Student: The target is a NarL/FixJ family response regulator from Nocardioides, possibly just one domain: MATATIPAQPIQLTRTPEPATVPGRREVKLTPREADVLTLLAMGRSNAEIAEELFVSICTVKSHVRRLLTKMNRRDRLQLVVTAYTSGFMGERAVAPRPQHACHCAA

The starting binder is a nanobody: QVQLQESGGGLVQPGGSLRLSCAASGSDFIFHRMGWYRQAPGKQRELVAAIYLFGSTNYADSVKGRFTISRDNAKNTVYLQMNSLKPEDTAVYYCTARDLYTRRTYWGQGTQVTVSS

This is the structural model for those sequences.
């Protein structure tokens, strides 16, 4: 008997206190600090780099990452990043471009 | 490129208030950490306040409870409300925008704040 693979529950992430309402999606509200951490995660920053950018300790960043995993019902950091892009949290221009205009085209 | 225009500086008596404004243009404001630094004569430039896109903030201990940073993303503007001003707050205040993708920091030209009786 084949078991059906259950896809990750679609979620809608709110960047601000004013959530967008989309029928049929589970809403996940992020605090301002959690939203900042998720943004930097999605940009490829390490916990140390996030701590530096937010003027907080690495321990504080780790706590926020743990909360994000729980709130978004995700198992690891990569899944957080994927969700940030697929949910639209990062927006259109948030597709993580390579460093600005450094086109290293292996043609 | 981000262009930053500060305004609202001036002379004020101790205990008074000022509101600094910084209008940003030329780039996507949404992915910038905004902030205010200050530099008094003969001293190193120091962080006063920082605000992220989603409203989280950090303040220097010397200004906590007296200064409030805020941002209006629709106007691409960041503000610093300075209350209970002291002579020690006298400095040139610089608006900053840090591009979180490139980690490049842009600086305004600065606005003078003088607290004197």
């Amino acid at each position: 008997m084949a078991t059906a693979t259950i896809p990750a529950q679609p979620i809608q992430l709110t960047r601000t206190p004013e959530p967008a309402t989309v029928p049929g999606r589970r809403e996940v509200k992020l605090t301002p600090r959690e939203a900042d951490v998720l943004t930097l995660l999605a940009m490829g920053r390490s916990n140390a780099e996030i701590a530096e950018e937010l003027f907080v300790s690495i321990c504080t960043v780790k706590s926020h990452v743990r909360r994000l995993l729980t709130k978004m019902n995700r198992r690891d950091r990569l899944q957080l990043v994927v969700t940030a892009y697929t949910s639209g949290f990062m927006g259109e221009r948030a597709v993580a471009p390579r460093p600005q205009h450094a086109c290293h085209c292996a043609a | 490129q981000v262009q930053l225009q500060e305004s609202g500086g001036g002379l004020v008596q101790p205990g008074g208030s000022l509101r600094l404004s910084c209008a940003a243009s030329g780039s996507d404001f949404i992915f910038h950490r905004m902030g205010w630094y200050r530099q008094a004569p003969g001293k190193q430039r120091e962080l006063v306040a920082a605000i992220y896109l989603f409203g989280s903030t950090n303040y220097a201990d010397s200004v906590k409870g007296r200064f409030t940073i805020s941002r209006d993303n629709a106007k691409n503007t960041v503000y610093l409300q300075m209350n209970s001003l002291k002579p020690e707050d006298t400095a040139v205040y610089y608006c900053t925008a840090r591009d979180l993708y490139t980690r490049r920091t842009y600086w305004g030209q600065g606005t003078q704040v003088t607290v004197s009786s």

With residues numbered sequentially along each chain, how does it sit?

Tutor: Every structure and outcome here is computed, not measured. The binder covers a largely helical patch. In CDR2, Y52, F54 and S56 gather around target D36. R33 in CDR1 and R98 in CDR3 form salt bridges with target E53, while L100 and Y101 in CDR3 rest on target M43. Framework L47 helps cover target F55. This design is our first baseline.

Student: Say we engineer F54L and G55T into CDR2. Gain, loss, or no real change in predicted binding?

Tutor: A loss. F54 lies against target R15, P32, A35, D36 and F89, and G55 grazes target P32. The variant has no reliable pose, so its new contacts are unknown. Losing the ring or crowding the glycine's position could each be responsible.

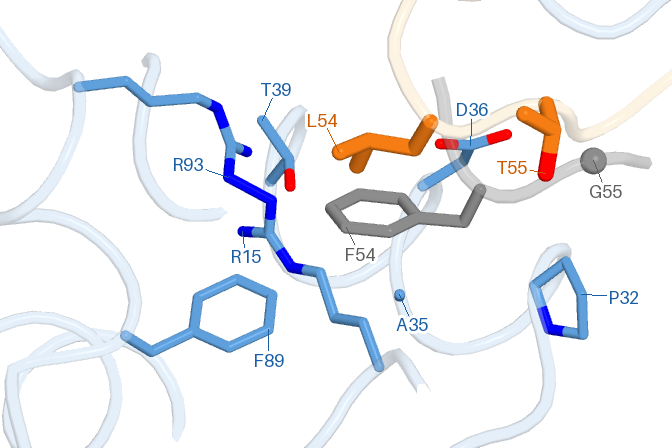
F54L and G55T near target P32, D36 and F89, with old side chains gray, new ones orange and target residues blue. These views use one predicted model apiece and draw its polar contacts as dashes; the text goes by what most predictions agree on, which may be fewer bonds.

Student: Do N58Q and R103F make the binder stickier in the model?

Tutor: No, less sticky. N58 in CDR2 leans on target F55, and R103 in CDR3 pairs with target E49, despite lying near the positive target R45. Phenylalanine cannot keep that salt bridge, but with two replacements and no dependable pose, the cause stays open.

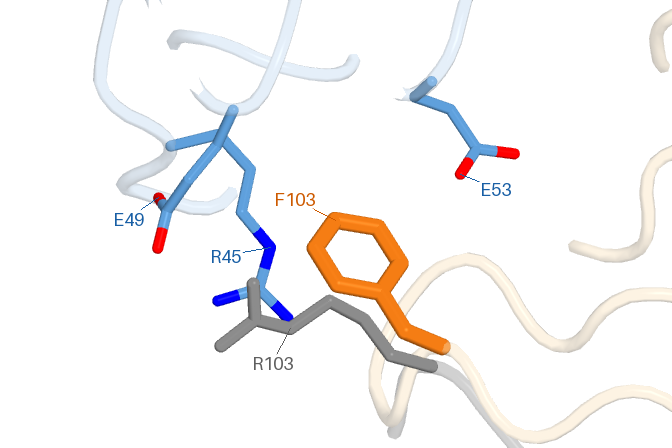
R103F beside target R45, E49 and E53.

Student: Is T102K bad news for predicted binding?

Tutor: Neither good nor bad. Neither side chain at this CDR3 position holds a steady contact, so the added charge seems to lack a partner. L100 picks up packing against target E53, but the baseline stays.

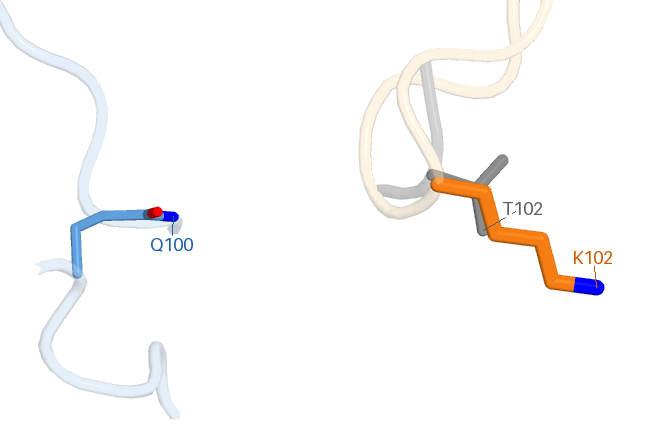
T102K with target Q100.

Student: Would Y101N with R103G be expected to help or hurt the interaction?

Tutor: Hurt. Y101 rests on target M43 and hydrogen-bonds with target R45 and A94, while R103 supplies the bridge to target E49. The variant cannot be placed with confidence. Both failed variants that alter R103 hint that it matters, though neither isolates it.

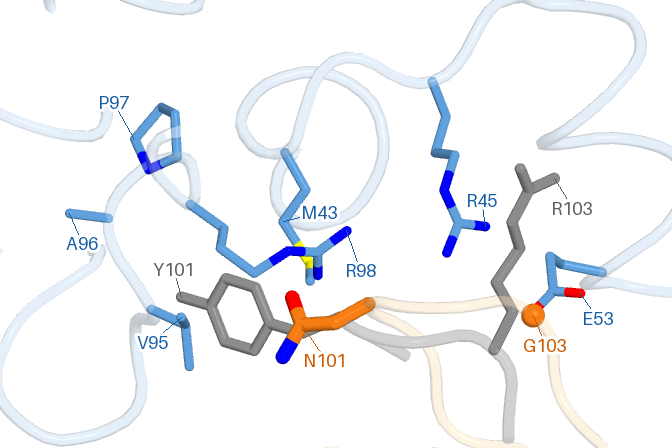
Y101N and R103G near target M43, R45 and E53.

Student: Are I30N and F54H predicted to be harmful or helpful to the complex?

Tutor: Helpful, and they enter the baseline. Position 30 in CDR1 only brushes target R93, before and after. H54 keeps most of phenylalanine's packing and adds hydrogen bonds to target T39 and R93, plus backbone bonds with target R15 and D36. The S56 backbone also engages target D36. A ring that can hydrogen-bond plausibly suits this partly polar site, though the two replacements share the credit.

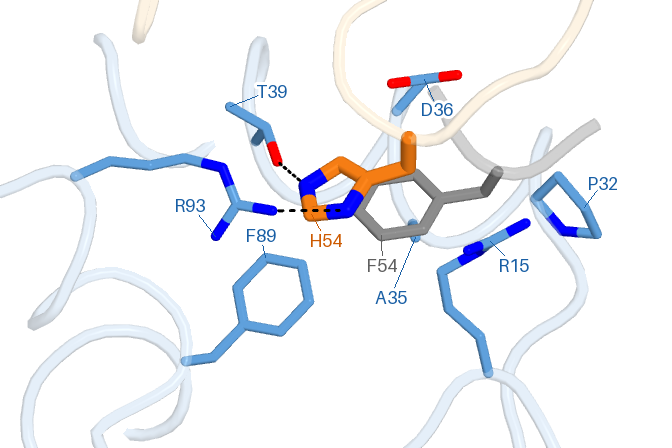
F54H among target R15, D36, T39, F89 and R93.

Student: Say we put L100P into CDR3. Gain, loss, or no real change in the prediction?

Tutor: No real change, so leucine stays. Proline keeps the contact with target M43 but loses target L40 and the backbone bond to target R45. H54 also loses its backbone bond to target R15. The contacts don't explain why this costs so little.

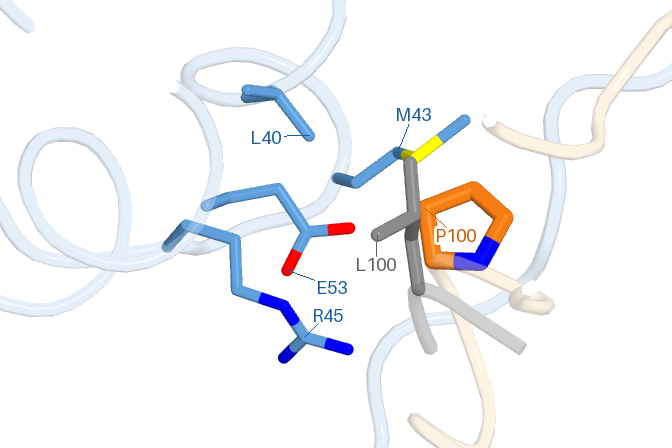
L100P beside target L40, M43 and R45.

Student: Should we expect F31M and G55A to make it stickier?

Tutor: No, about equally sticky, and neither is kept. F31 in CDR1 packs against target M43, R93 and A94, whereas methionine only skims target M43. Alanine, like glycine, just grazes target P32 and D36. The ring appears dispensable, and a methyl group seems to fit at 55.

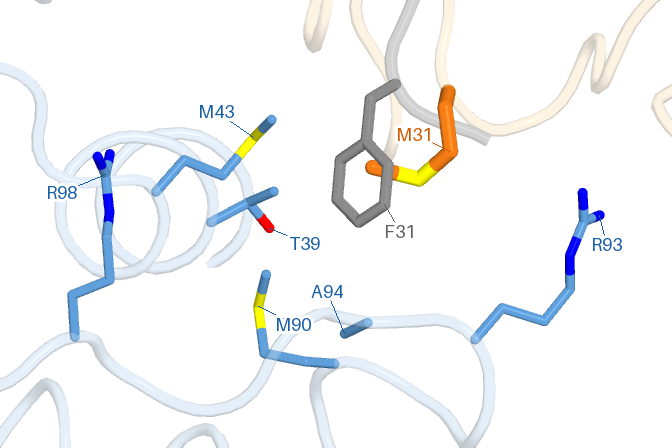
F31M near target M43, R93 and A94.

Student: Are N30R and S56L bad news in the model?

Tutor: Yes, bad news. R30 makes only glancing contacts with target residues 90 to 93. The S56 hydroxyl bonds to target R33 and D36; leucine still packs on target P32 and R33 but cannot make those bonds. H54 gains a bond to target D36 while losing target T39 and F89, and Y52 comes off target D36. I suspect the lost hydroxyl, though it isn't isolated.

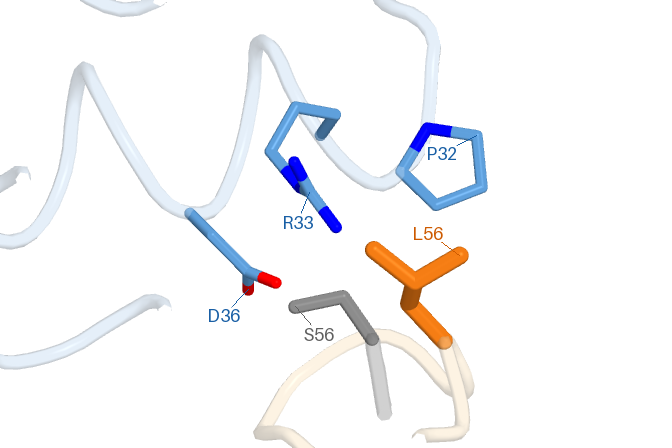
S56L beside target P32, R33 and D36.

Student: Would S27E and G55V help or hurt predicted binding?

Tutor: Hurt badly, leaving no trustworthy pose. S27 in CDR1 has no steady contact, and G55 very little. Valine, like threonine earlier, branches close to the backbone and may strain a loop that accepts alanine. Both came with another replacement, so that remains an inference.

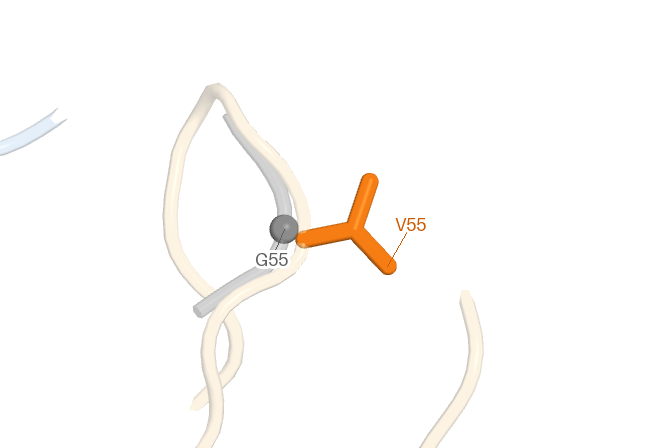
G55V, with no target residue close enough to be drawn.

Student: Is Y101P harmful or helpful to the modelled complex?

Tutor: Very helpful, and it joins the baseline. Proline keeps tyrosine's packing on target M43 but drops the backbone bond to target R45. The pose shifts, and F31 leaves target M43. Those losses don't explain the gain. Perhaps removing the bulky ring lets the binder settle better.

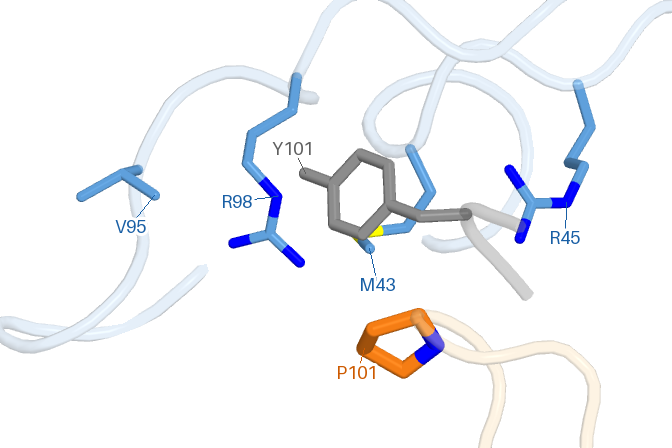
Y101P near target M43 and R45.

Student: Say we engineer S56Y and T57Y into CDR2. Predicted gain, loss, or no real change?

Tutor: A large loss. Y56 packs against target R33, D36 and L54, but serine's side-chain hydrogen bonds are gone. T57's backbone bond to target R33 disappears, Y57 finds no steady partner, and N58 also lets go of target R33 as the pose moves. The rings probably disrupt a close polar fit.

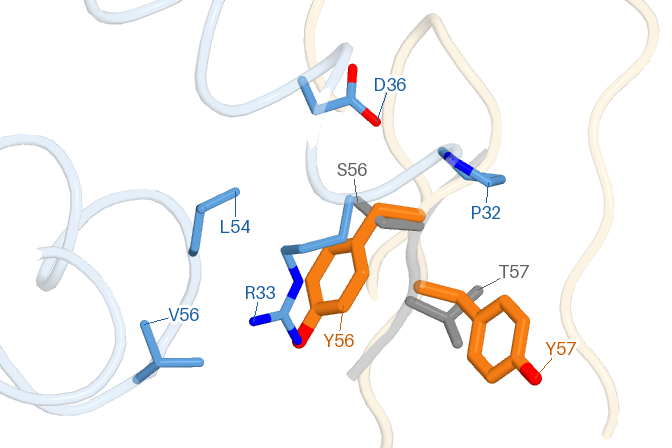
S56Y and T57Y near target R33, D36 and L54.

Student: Do H54V and N58I make it stickier, by prediction?

Tutor: No, far less sticky. Of histidine's contacts with target R15, A35, D36, T39 and F89, valine retains only packing on the first. I58 trades hydrogen bonds with target R33 and L54 for packing. The pose shifts, and the L53 and S56 backbones release target D36. Nonpolar contact seems a poor substitute for this network.

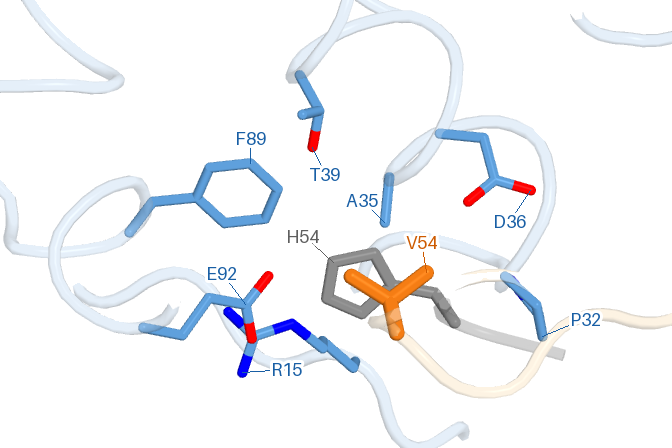
H54V with target R15, D36, T39 and F89.

Student: Are S56R and R98H bad news for computed binding?

Tutor: Yes, very bad, with no convincing pose. Arginine would put a long, positive side chain beside target R33, where serine fits neatly. Histidine, shorter and mostly neutral, is unlikely to preserve R98's salt bridge to target E53. Either could do the damage.

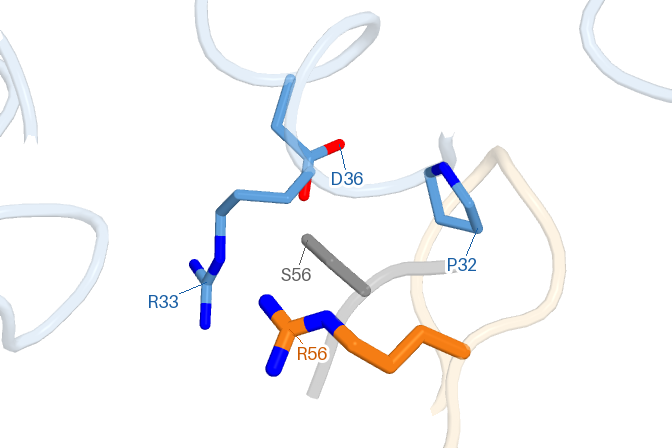
S56R beside target P32, R33 and D36.

Student: Would F29S and P101D help or hurt in the model?

Tutor: Help, so both go into the baseline. Position 29 in CDR1 has no steady contact either way. D101 exchanges proline's packing on target M43 for a salt bridge with target R93. H32 gains a hydrogen bond to target E53, R98 a bridge to target E52, and L100 moves from target L40 to T39. Better charge pairing may contribute, but F29S could also act indirectly.

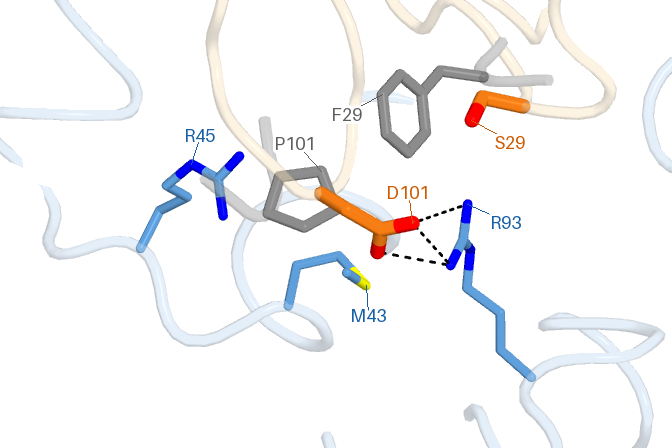
P101D and F29S with target M43, R45 and R93.

Student: Are N30I and D101G expected to be harmful or helpful?

Tutor: Roughly neutral, so the baseline holds. Glycine gives up the bridge to target R93, while I30 packs against that arginine more than asparagine does. L100 loses target R93, and R103 its bridge to target E53. Either the new packing compensates or the D101 bridge is not essential.

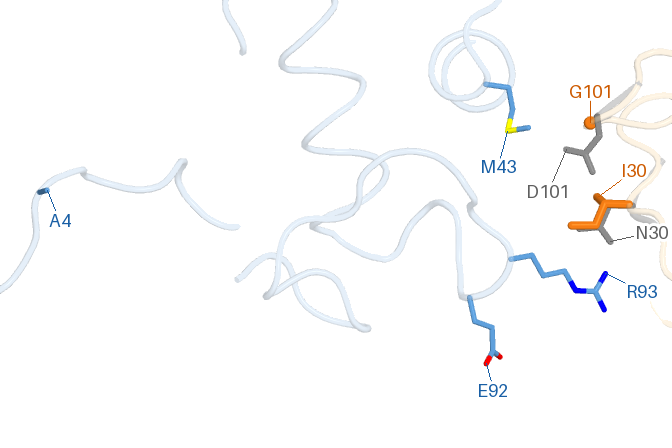
D101G and N30I near target M43, E92 and R93.

Student: Say we introduce S56D alone. Gain, loss, or no real change in predicted binding?

Tutor: A loss. Aspartate forms a salt bridge with target R33 but sits close to the equally negative target D36. T57 and N58 lose their bonds to target R33, and R98 its packing on target E53, although H32 gains contact with target D36. A neutral hydroxyl can serve both charged neighbours, whereas a carboxylate probably repels one.

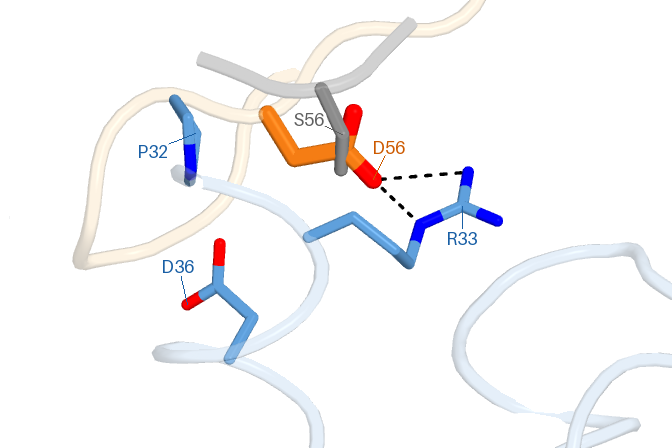
S56D with target P32, R33 and D36.

Student: Does L53F make the modelled binder stickier?

Tutor: No, less sticky. L53 in CDR2 bonds to target D36 through its backbone; phenylalanine instead packs against target E92 and R93. R98 loses its bridge to target E52, and R103 its contacts with target E49 and E53 weaken or break. The larger ring may pull the binder out of register.

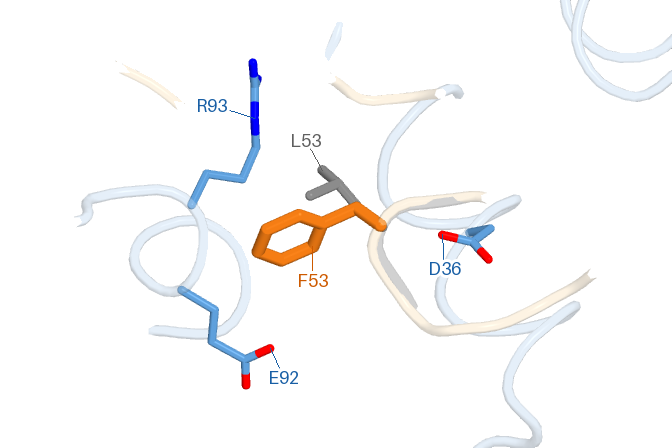
L53F near target D36, E92 and R93, with the old binder laid onto the new pose.

Student: Are Y52F and R98W bad news for the prediction?

Tutor: Yes, bad news. F52 keeps tyrosine's packing and adds target F55, but lacks the hydroxyl that bonds to the target E53 backbone. W98 touches target E53 without arginine's bridges to target E52 and E53. H32 loses its bond there too, and L100 leaves target T39 and R93. This acidic patch apparently prefers polar partners, though the blame can't be divided.

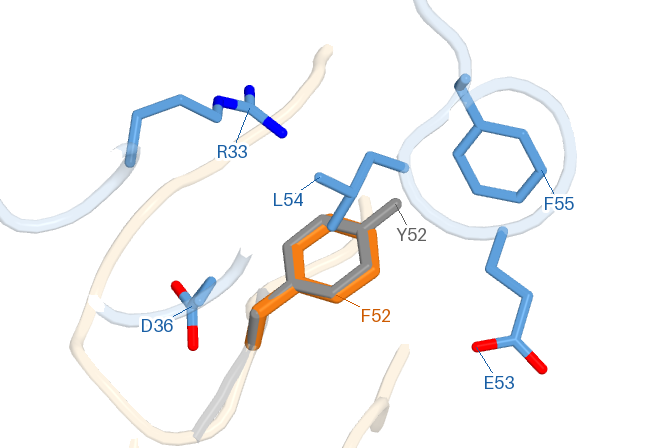
Y52F among target D36, E53, L54 and F55.

Student: Would S56Q help or hurt the computed interaction?

Tutor: Hurt greatly. Glutamine merely packs on target R33, losing serine's hydrogen bonds to target R33 and D36. The backbone bonds from L53 to target D36 and from T57 to target R33 go as well. Polarity is evidently not enough; the side chain probably must also be short.

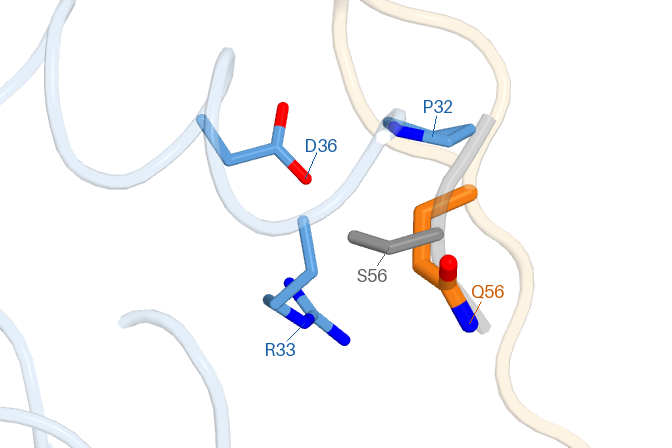
S56Q beside target P32, R33 and D36.

Student: Which design comes out best overall?

Tutor: The one carrying F29S, I30N, F54H and Y101D. It has a confidently modelled interface and is predicted to bind far better than the start: QVQLQESGGGLVQPGGSLRLSCAASGSDSNFHRMGWYRQAPGKQRELVAAIYLHGSTNYADSVKGRFTISRDNAKNTVYLQMNSLKPEDTAVYYCTARDLDTRRTYWGQGTQVTVSS

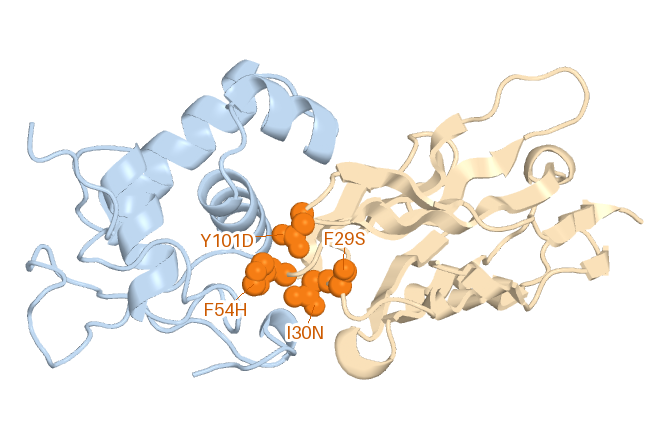
The final complex, with the target pale blue, the binder pale orange and side chains that differ from the start as orange spheres.

Student: So what does this target want from a binder?

Tutor: The predictions favor a snug, hydrogen-bonded CDR2 around target R33 and D36. Small, neutral serine at 56 has the strongest support. Around it, they favor histidine at 54, leucine over phenylalanine at 53, glycine or alanine at 55, and the polar T57 and N58.

Target E49, E52 and E53 appear to want positive charges and hydrogen-bond donors, supplied by binder R33, R98, R103, H32 and Y52, though none was changed alone. L47 and L100 provide nonpolar cover for target F55 and M43, respectively. At 101, proline is favored over tyrosine, and aspartate and glycine also appear in well-predicted designs. Positions 30, 31, 100 and 102 look fairly tolerant.

The predictions argue against bulk or charge at 56 and, less directly, against branching at 55 or trading the interface's hydrogen bonds and salt bridges for nonpolar packing.